User: The target is a NIL domain-containing protein from Chloroflexota, and the binder is an antibody Fv.

Target: MVTRNLRLNYPPTLAGRPVLQELIRSFELKVNLRQAHITLEEGWLEASVEGDPREIARAIAWLESEGVKVDQLGET

Starting design: VH: DVQLQESGPGLVKPSQSLSLTCSVTGYPVAEGKGWNWIRQFPGNKLEWMGYIDRDEDTDYNPSLKNRVSITRDTSKNQFFLKLNSVTAEDTARYYCTRMLLYYNYWGQGTLVTVSA VL: DIVMTQSQKFMSTSVGDRVSITCKASQNIYRQVAWYQQKPGQSPKLLIYSASSRNTGVPDRFTGSGSGTDFTLTINNMKSEDLADYFCQQLFGDLITFGAGTKLELK

Co-folded model of the target and the binder:
């Protein structure tokens, strides 16, 4: 079990999509929202995810396949 | 590998409550998400009934009009379905599942008939 | 509620054929669709998740495609063991909902 800090960067085409809820419901992870910045021109969330490293990797891959750019900010 | 097994009465009279048990092996119910009840009616229609989370948070299909409750007993590694005020339209095969994007396990299902 | 519509209840096919089963969502669900196979007397078995990802152990002849509202499960080189009911499922909304199913039959 590890904790990783992620920044989820949204293109405008995903505005209004509840990506955080989908992440929470789809994966065996504990997710804590740390910061959010949503405007008409840009959107990102910073969240910590806690779980099995393989599940975290699956979640990152899934986010990227759905069009979310994921920056890994490190473990804390 | 996770295995799920449903158990409970196969026959229930109208207006009574339907109670089912899901026995889980291979993973602790207390530590996992995605513990669902799904039923399949005659004619094969599938209906999600609700789920219970590892923190006992629940979410239910509103079409069941608050007749449903899902609970768990982590000491027995089981979770439960209760459906109140049943009618013949609740006759179905009831499945317990573990369902997340990457985890998809179903029990064999148990047939419950509601008849006068 | 997000309604998942499988417009064909039955499809006749032959061994070796390419079969396409369709599913339409009542609203944009992005790629949040799964496909299940169910044989008589068995529980549903996951084939495809996230519109196009095959579950472990699912043969290559099963492919999923689509996004938004229109989704397709395709079986290439149909085999007799593929005769079953097929259901689509959405995981996008607050509710989980399923299509009514499509039954594959031999001609």
């Amino acid at each position: 079990m590890v904790t990783r800090n992620l920044r989820l960067n949204y293109p405008p085409t995903l505005a209004g999509r509840p990506v955080l809820q989908e992440l929470i419901r789809s994966f065996e992870l504990k997710v804590n929202l740390r910061q959010a910045h949503i405007t008409l021109e840009e959107g990102w969330l910073e969240a910590s995810v806690e779980g099995d490293p393989r599940e975290i990797a699956r979640a990152i891959a899934w986010l990227e396949s759905e069009g979310v750019k994921v920056d890994q900010l490190g473990e804390t | 590998d996770v295995q799920l097994q449903e158990s409970g009465p196969g026959l229930v009279k109208p207006s009574q409550s339907l109670s089912l048990t899901c026995s889980v092996t291979g993973y602790p119910v207390a530590e996992g998400k995605g513990w669902n009840w799904i039923r399949q009616f005659p004619g094969n229609k599938l209906e999600w009934m609700g789920y219970i989370d590892r923190d006992e948070d629940t979410d239910y299909n509103p079409s069941l009009k608050n007749r449903v409750s899902i609970t768990r007993d982590t000491s027995k590694n089981q979770f439960f379905l209760k459906l109140n005020s049943v009618t013949a339209e609740d006759t179905a095969r009831y499945y317990c599942t573990r369902m997340l994007l990457y985890y998809n396990y179903w029990g064999q299902g148990t047939l419950v008939t509601v008849s006068a | 509620d997000i309604v998942m519509t499988q417009s064909q209840k039955f499809m006749s096919t032959s061994v070796g054929d390419r079969v396409s089963i369709t599913c339409k969502a009542s609203q944009n669900i992005y790629r949040q669709v799964a496909w299940y196979q169910q044989k008589p007397g068995q529980s549903p078995k996951l084939l495809i998740y996230s519109a196009s990802s095959r579950n472990t152990g699912v043969p290559d002849r099963f492919t999923g495609s689509g996004s938004g509202t229109d989704f397709t499960l395709t079986i290439n080189n149909m085999k007799s063991e593929d005769l079953a009911d097929y259901f689509c499922q959405q995981l996008f909304g607050d509710l989980i909902t399923f299509g009514a199913g499509t039954k594959l039959e031999l001609k």

How does the starting design sit on the target?

Reply: The structures and binding effects here all come from computation rather than measurement. Numbering runs sequentially along each chain, not by an antibody scheme. HC and LC mark the binder's heavy and light chains, and residues with neither label are the target's.

The heavy chain gathers around Glu28, in a loop just after a target helix. HC Arg54 and HC Arg98 form salt bridges with it, while HC Lys33 hydrogen-bonds to the nearby backbone. CDR-H3 lies across Ser26, Phe27 and Glu28 and reaches Glu55, Arg58 and Trp62 on another helix. The light chain meets Leu14, Arg17, Pro18, Glu22, Arg25 and Glu66.

User: What happens on swapping LC Tyr30 to Phe?

Reply: Predicted affinity falls, so the starting design stays. This CDR-L1 tyrosine rests against Leu14 and Arg17, whereas phenylalanine, lacking the hydroxyl, meets Gly16 and Arg17. LC Gln32 switches its hydrogen bond from Glu22 to Arg17, LC Ser50 gains one to Trp62, and HC Tyr103 loses its packing against Glu55. No single shift clearly explains the loss.

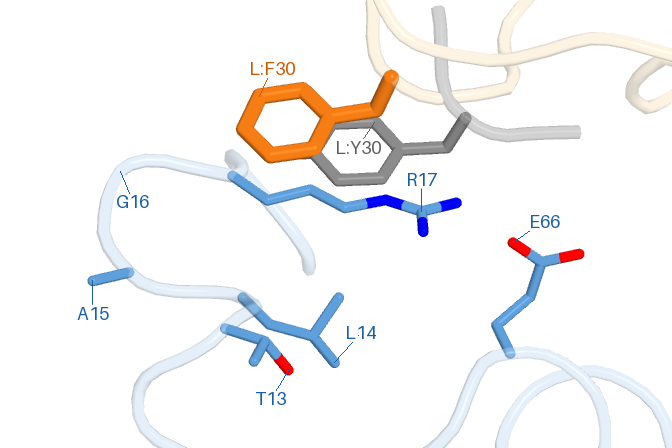
LC Tyr30 to Phe near target Leu14, Gly16 and Arg17, with the old side chain gray, the new one orange and target residues blue. In every panel, a dashed line is a polar contact in that particular model; the description keeps to bonds found in a majority of the models.

User: And HC Lys33 to Phe?

Reply: That mutant is predicted to bind far worse and is dropped. From CDR-H1, the lysine hydrogen-bonds to the backbone of Ile24, Phe27 and Leu29 and lies against Glu28. With phenylalanine, the complex cannot be modelled confidently. A rigid ring may not fit where the flexible lysine reaches the helix end.

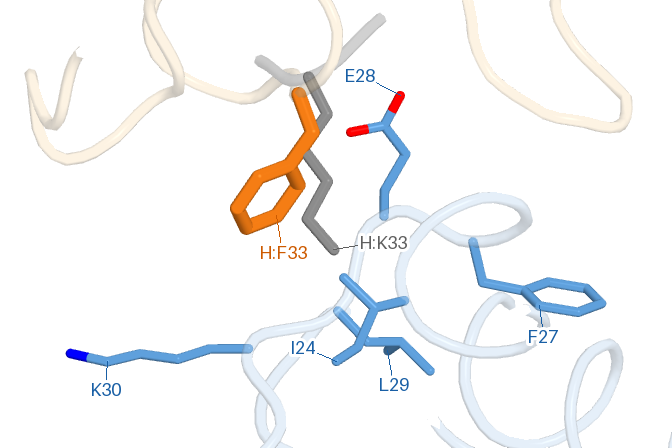
HC Lys33 to Phe, beside target Ile24, Phe27, Glu28 and Leu29.

User: What about LC Ser50 to Trp?

Reply: It brings a large predicted loss, so serine stays. This CDR-L2 residue only grazes Trp62, and tryptophan leaves the antibody without a reliable placement. The likely problem is bulk: a light contact need not mean there is room to spare.

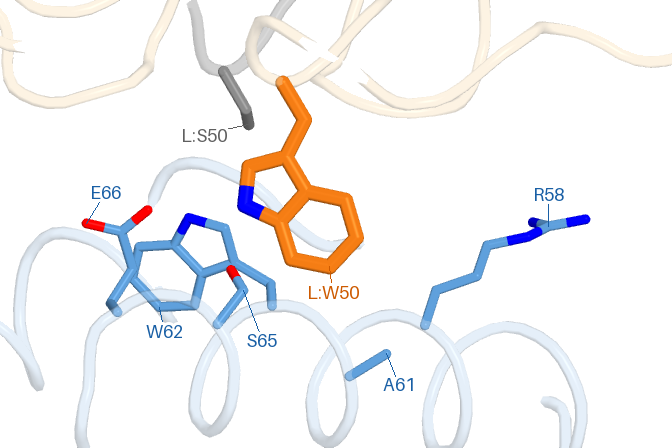
LC Ser50 to Trp, facing target Arg58, Trp62 and Glu66.

User: How does LC Asn55 to His fare?

Reply: Predicted affinity rises, making this the best design so far. Neither residue at this CDR-L2 position keeps a steady contact with the target. Elsewhere, HC Tyr103 gains packing against Glu28 and loses its hydrogen bond to Glu55, while LC Phe92 leaves Pro18. The effect may be indirect, and these contacts do not explain it.

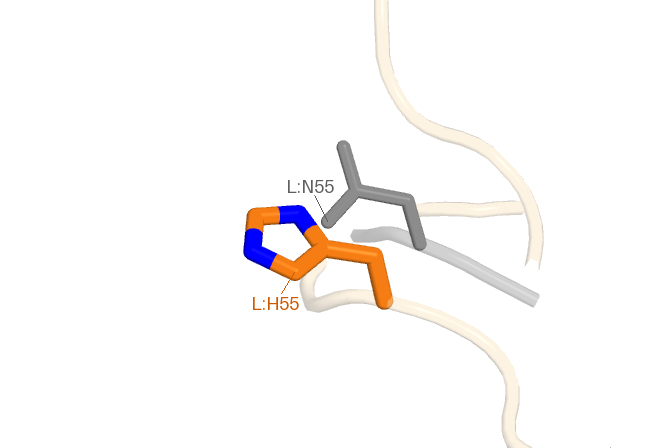
LC Asn55 to His, with no target residue close enough to be drawn.

User: With LC His55 in place, what does HC Leu101 to Met do?

Reply: It gives a predicted gain and is carried forward. Like leucine, methionine at this CDR-H3 position nestles against Ser26, Phe27 and Trp62, with a backbone-to-backbone hydrogen bond to Ser26. Its flexible, sulfur-containing chain may fit the aromatic rings more closely. Meanwhile, LC Arg31 trades its salt bridge with Glu66 for a backbone hydrogen bond.

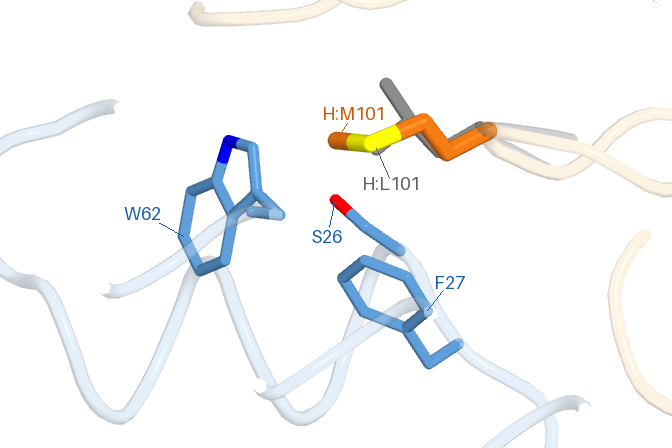
HC Leu101 to Met, with target Ser26, Phe27 and Trp62.

User: What about its neighbour, HC Leu100 to Ala?

Reply: Predicted affinity decreases sharply, and the swap is discarded. Leucine lies against Ser26 and Glu28, but the alanine mutant has no dependable modelled arrangement. A lone methyl group probably leaves too much of that space empty.

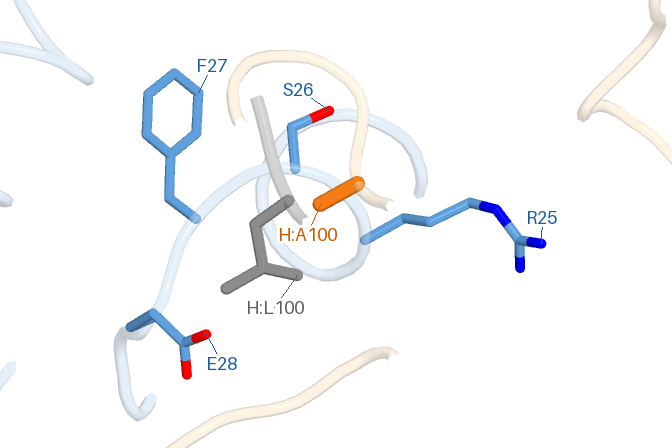
HC Leu100 to Ala, alongside target Arg25 through Glu28.

User: And LC Tyr49 to Gln, in the framework?

Reply: The mutant is predicted to bind much worse than the best design so far. Tyrosine just brushes Arg58, and glutamine makes no lasting target contact. HC Tyr103 loses its packing against Glu28, LC Gln32 comes away from Trp62, and LC Arg31 loses its backbone bond to Glu66, although HC Tyr102 picks up Phe27 and LC Phe92 regains Pro18. Such scattered changes suggest that the tyrosine, which stays, supports the binding loops.

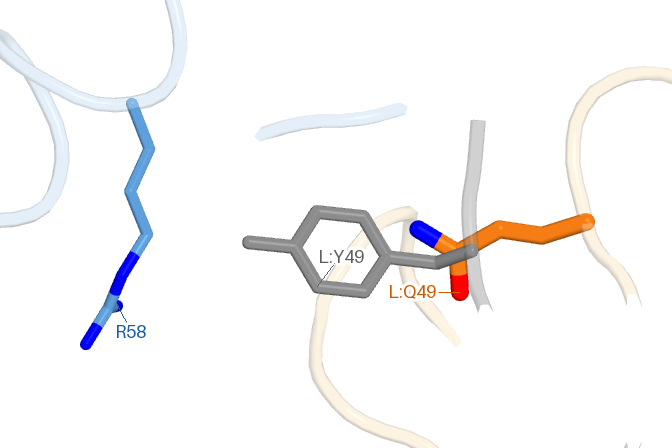
LC Tyr49 to Gln, near target Arg58.

User: What follows from HC Met101 to Tyr?

Reply: A large predicted loss, so methionine remains. Its fit against Ser26, Phe27 and Trp62 gives way to a complex too uncertain to interpret. Since both leucine and methionine are accommodated, this patch seems to suit an aliphatic chain better than a bulky ring with a polar tip.

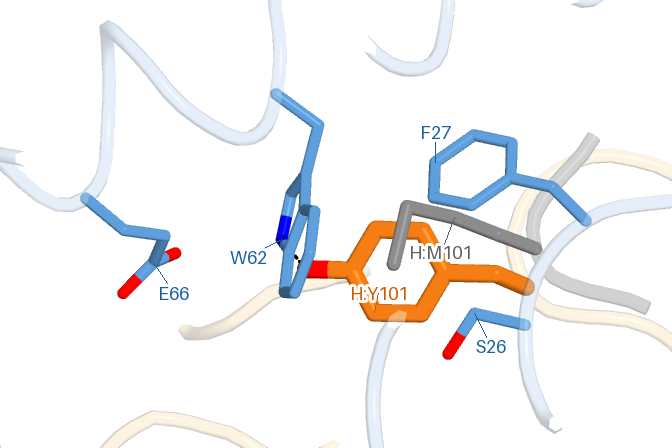
HC Met101 to Tyr, with target Ser26, Phe27, Trp62 and Glu66.

User: How about HC Lys33 to Leu?

Reply: Predicted affinity is about unchanged, and lysine is kept. Leucine gives up the hydrogen bonds to Ile24, Phe27 and Leu29 but retains the packing and backbone bond with Glu28. HC Tyr27 also gains a hydrogen bond to Glu28, which may compensate. Lysine's charged tip thus appears dispensable, pointing to shape as phenylalanine's problem.

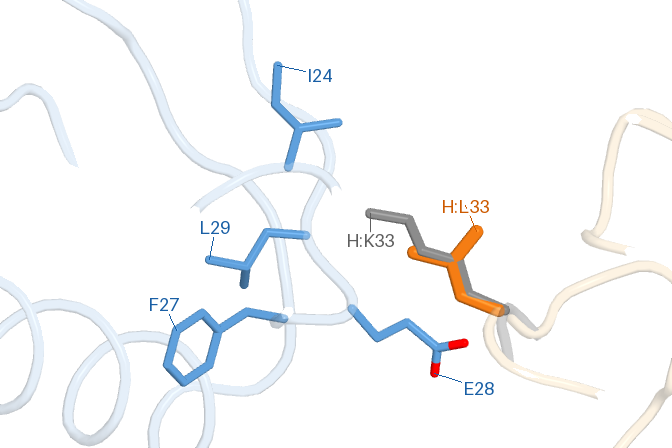
HC Lys33 to Leu, next to target Ile24, Phe27, Glu28 and Leu29.

User: What does HC Leu100 to Phe do?

Reply: Predicted affinity falls steeply, so leucine stays. No trustworthy binding arrangement emerges to replace its packing against Ser26 and Glu28. Together with the alanine result, this suggests a space with narrow limits on size and shape.

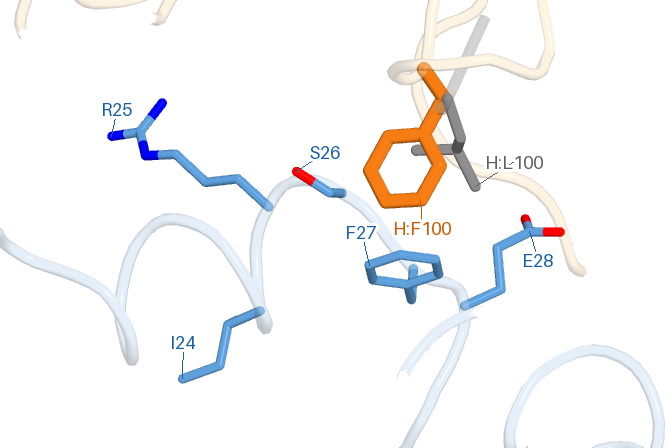
HC Leu100 to Phe, beside target Ile24 through Glu28.

User: And HC Gly32 to Ser?

Reply: It is predicted to bind about equally well and is not adopted. Either residue at this CDR-H1 position only skims Glu28, so the hydroxyl seems to add little. LC Arg31 returns from a backbone bond to a salt bridge with Glu66.

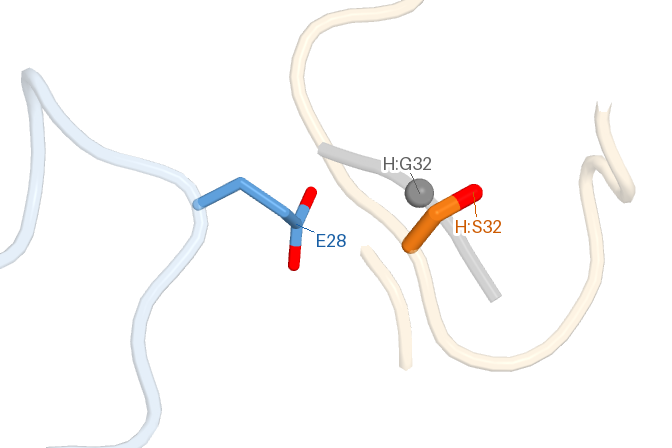
HC Gly32 to Ser, near target Glu28.

User: What is the result of HC Leu100 to Asn?

Reply: The predicted loss is large, and leucine is retained. Asparagine is close in size to the leucine that covers Ser26 and Glu28, yet this mutant cannot be placed with confidence. The position apparently needs nonpolar character as well as a suitable size.

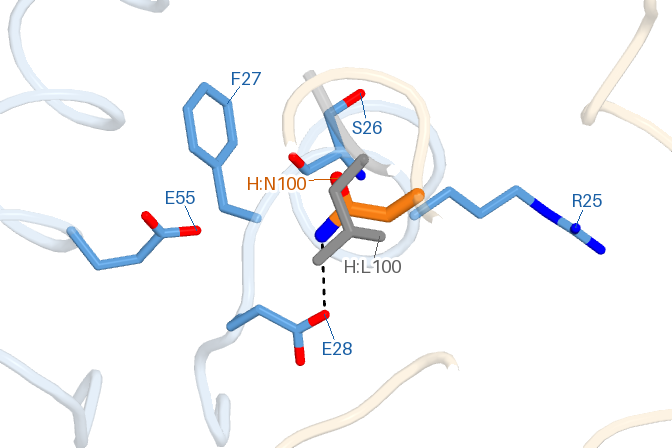
HC Leu100 to Asn, with target Ser26, Glu28 and Glu55.

User: How does HC Tyr103 to Gly turn out?

Reply: It is predicted to bind far worse and is set aside. In the best design so far, this CDR-H3 ring spans Glu28 and Glu55, and without it the binding geometry is uncertain. Glycine removes that packing surface and may also loosen the loop.

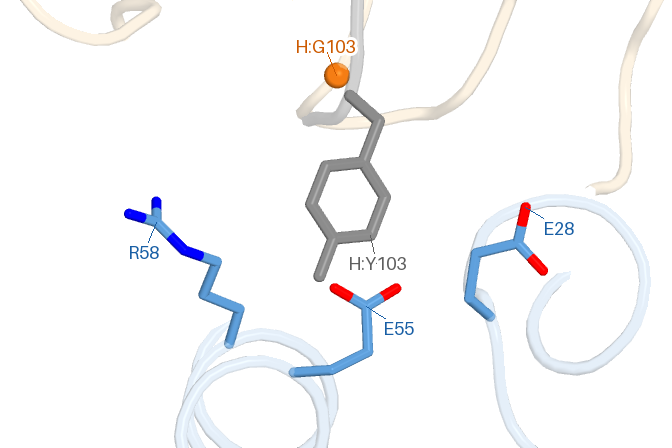
HC Tyr103 to Gly, facing target Glu28, Glu55 and Arg58.

User: What about LC Gln32 to Met?

Reply: Predicted affinity increases, and the swap joins LC His55 and HC Met101 in the best design so far. Glutamine in CDR-L1 hydrogen-bonds to Glu22 and leans on Trp62, while methionine keeps only the Trp62 contact. A nonpolar chain plausibly suits the indole ring better, and the lost hydrogen bond may have been worth little in competition with water.

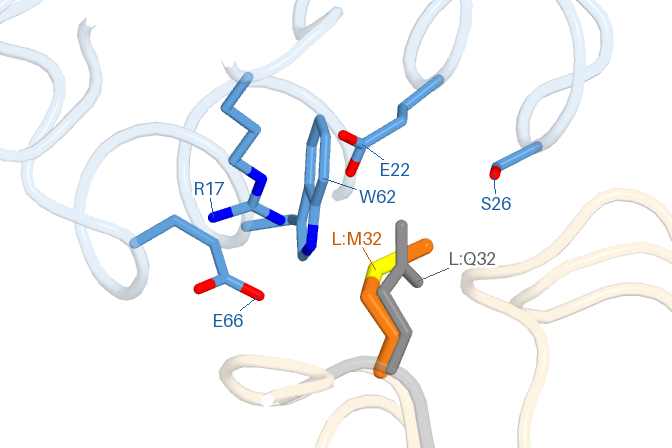
LC Gln32 to Met, among target Arg17, Glu22, Ser26 and Trp62.

User: And next door, LC Arg31 to Asp?

Reply: Predicted affinity decreases greatly, so arginine stays. It lies along Ser65 and Glu66, with a backbone hydrogen bond to the latter. Aspartate still touches Glu66 but loses the other contacts and puts one negative charge beside another, making repulsion a likely cause.

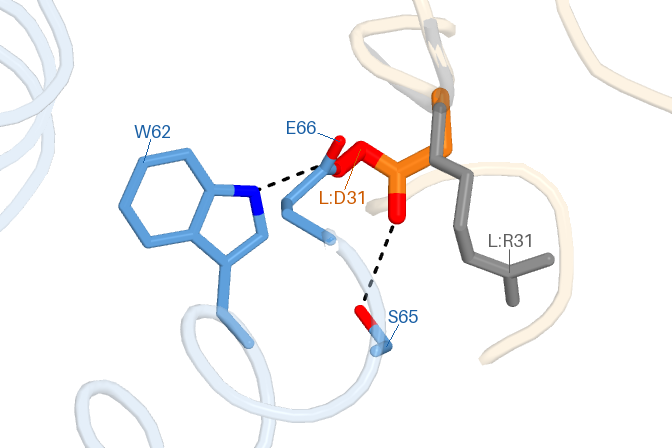
LC Arg31 to Asp, beside target Trp62, Ser65 and Glu66.

User: What comes of HC Arg98 to Asn?

Reply: There is a large predicted loss, and the swap is rejected. The CDR-H3 arginine forms a salt bridge with Glu28, which the short, neutral asparagine scarcely reaches. LC Met32 gains contact with Glu22, and LC Arg31 exchanges its Ser65 packing and Glu66 backbone bond for a Glu66 salt bridge. These shifts seem unable to offset the missing charge pair.

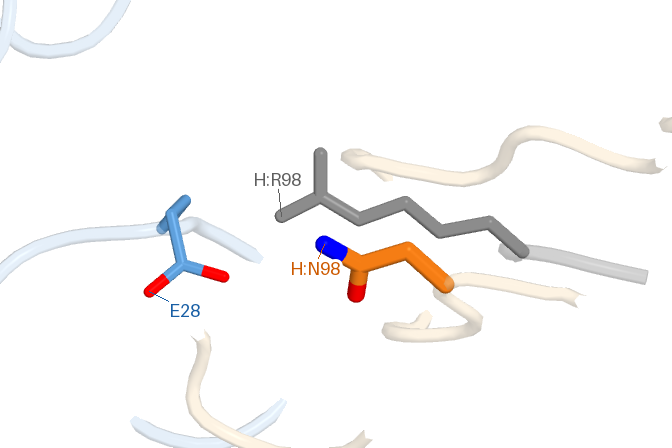
HC Arg98 to Asn, with target Glu28.

User: How about LC Gly93 to Ser?

Reply: Predicted affinity holds about level, and glycine stays. In the best design so far, this CDR-L3 position makes only a glancing contact with Arg25. Serine does the same, apparently fitting without adding anything useful.

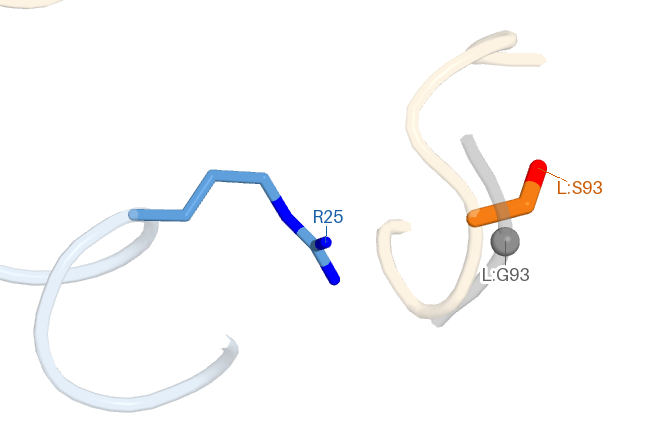
LC Gly93 to Ser, near target Arg25.

User: Which design is best overall?

Reply: It combines LC Asn55 to His, HC Leu101 to Met and LC Gln32 to Met. It is predicted to bind far better than the start, and its interface is modelled with confidence.

Final design: VH: DVQLQESGPGLVKPSQSLSLTCSVTGYPVAEGKGWNWIRQFPGNKLEWMGYIDRDEDTDYNPSLKNRVSITRDTSKNQFFLKLNSVTAEDTARYYCTRMLMYYNYWGQGTLVTVSA VL: DIVMTQSQKFMSTSVGDRVSITCKASQNIYRMVAWYQQKPGQSPKLLIYSASSRHTGVPDRFTGSGSGTDFTLTINNMKSEDLADYFCQQLFGDLITFGAGTKLELK

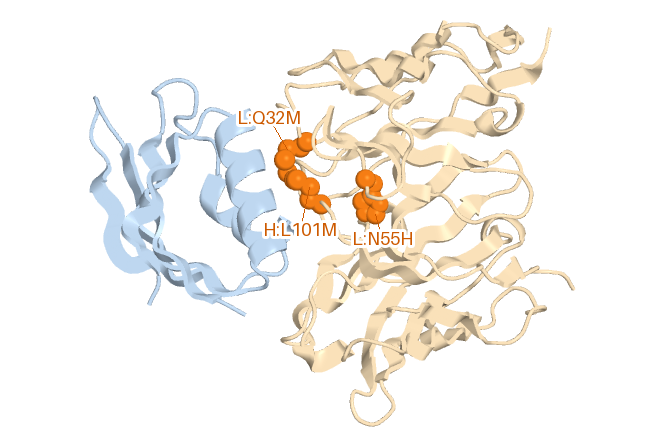
The whole final complex, with the target pale blue, the binder pale orange and side chains that differ from the start as orange spheres.

User: What does this target want from a binder?

Reply: The predictions favor positive charge and close packing around Glu28. HC Arg98 supplies a salt bridge, as does HC Arg54, whose contribution is untested. HC Leu100 provides a medium-sized nonpolar chain, and HC Tyr103 a ring that also reaches Glu55. Around Trp62, methionine is favored at both HC 101 and LC 32. Near Glu66, LC Arg31 is preferred to an acidic residue. CDR-L3 completes the modelled interface by holding Arg25 through the backbones of LC Leu91 and LC Phe92 and a salt bridge from LC Asp94.

LC Tyr49 and LC His55 are favored despite little or no direct contact. Leucine at HC 33 and serine at HC 32 or LC 93 are tolerated without predicted gain. The predictions argue against aromatic rings at HC 33, HC 100, HC 101 and LC 50, a tiny or polar residue at HC 100, stripping the ring from HC 103 or LC 49, and removing the positive charge at HC 98.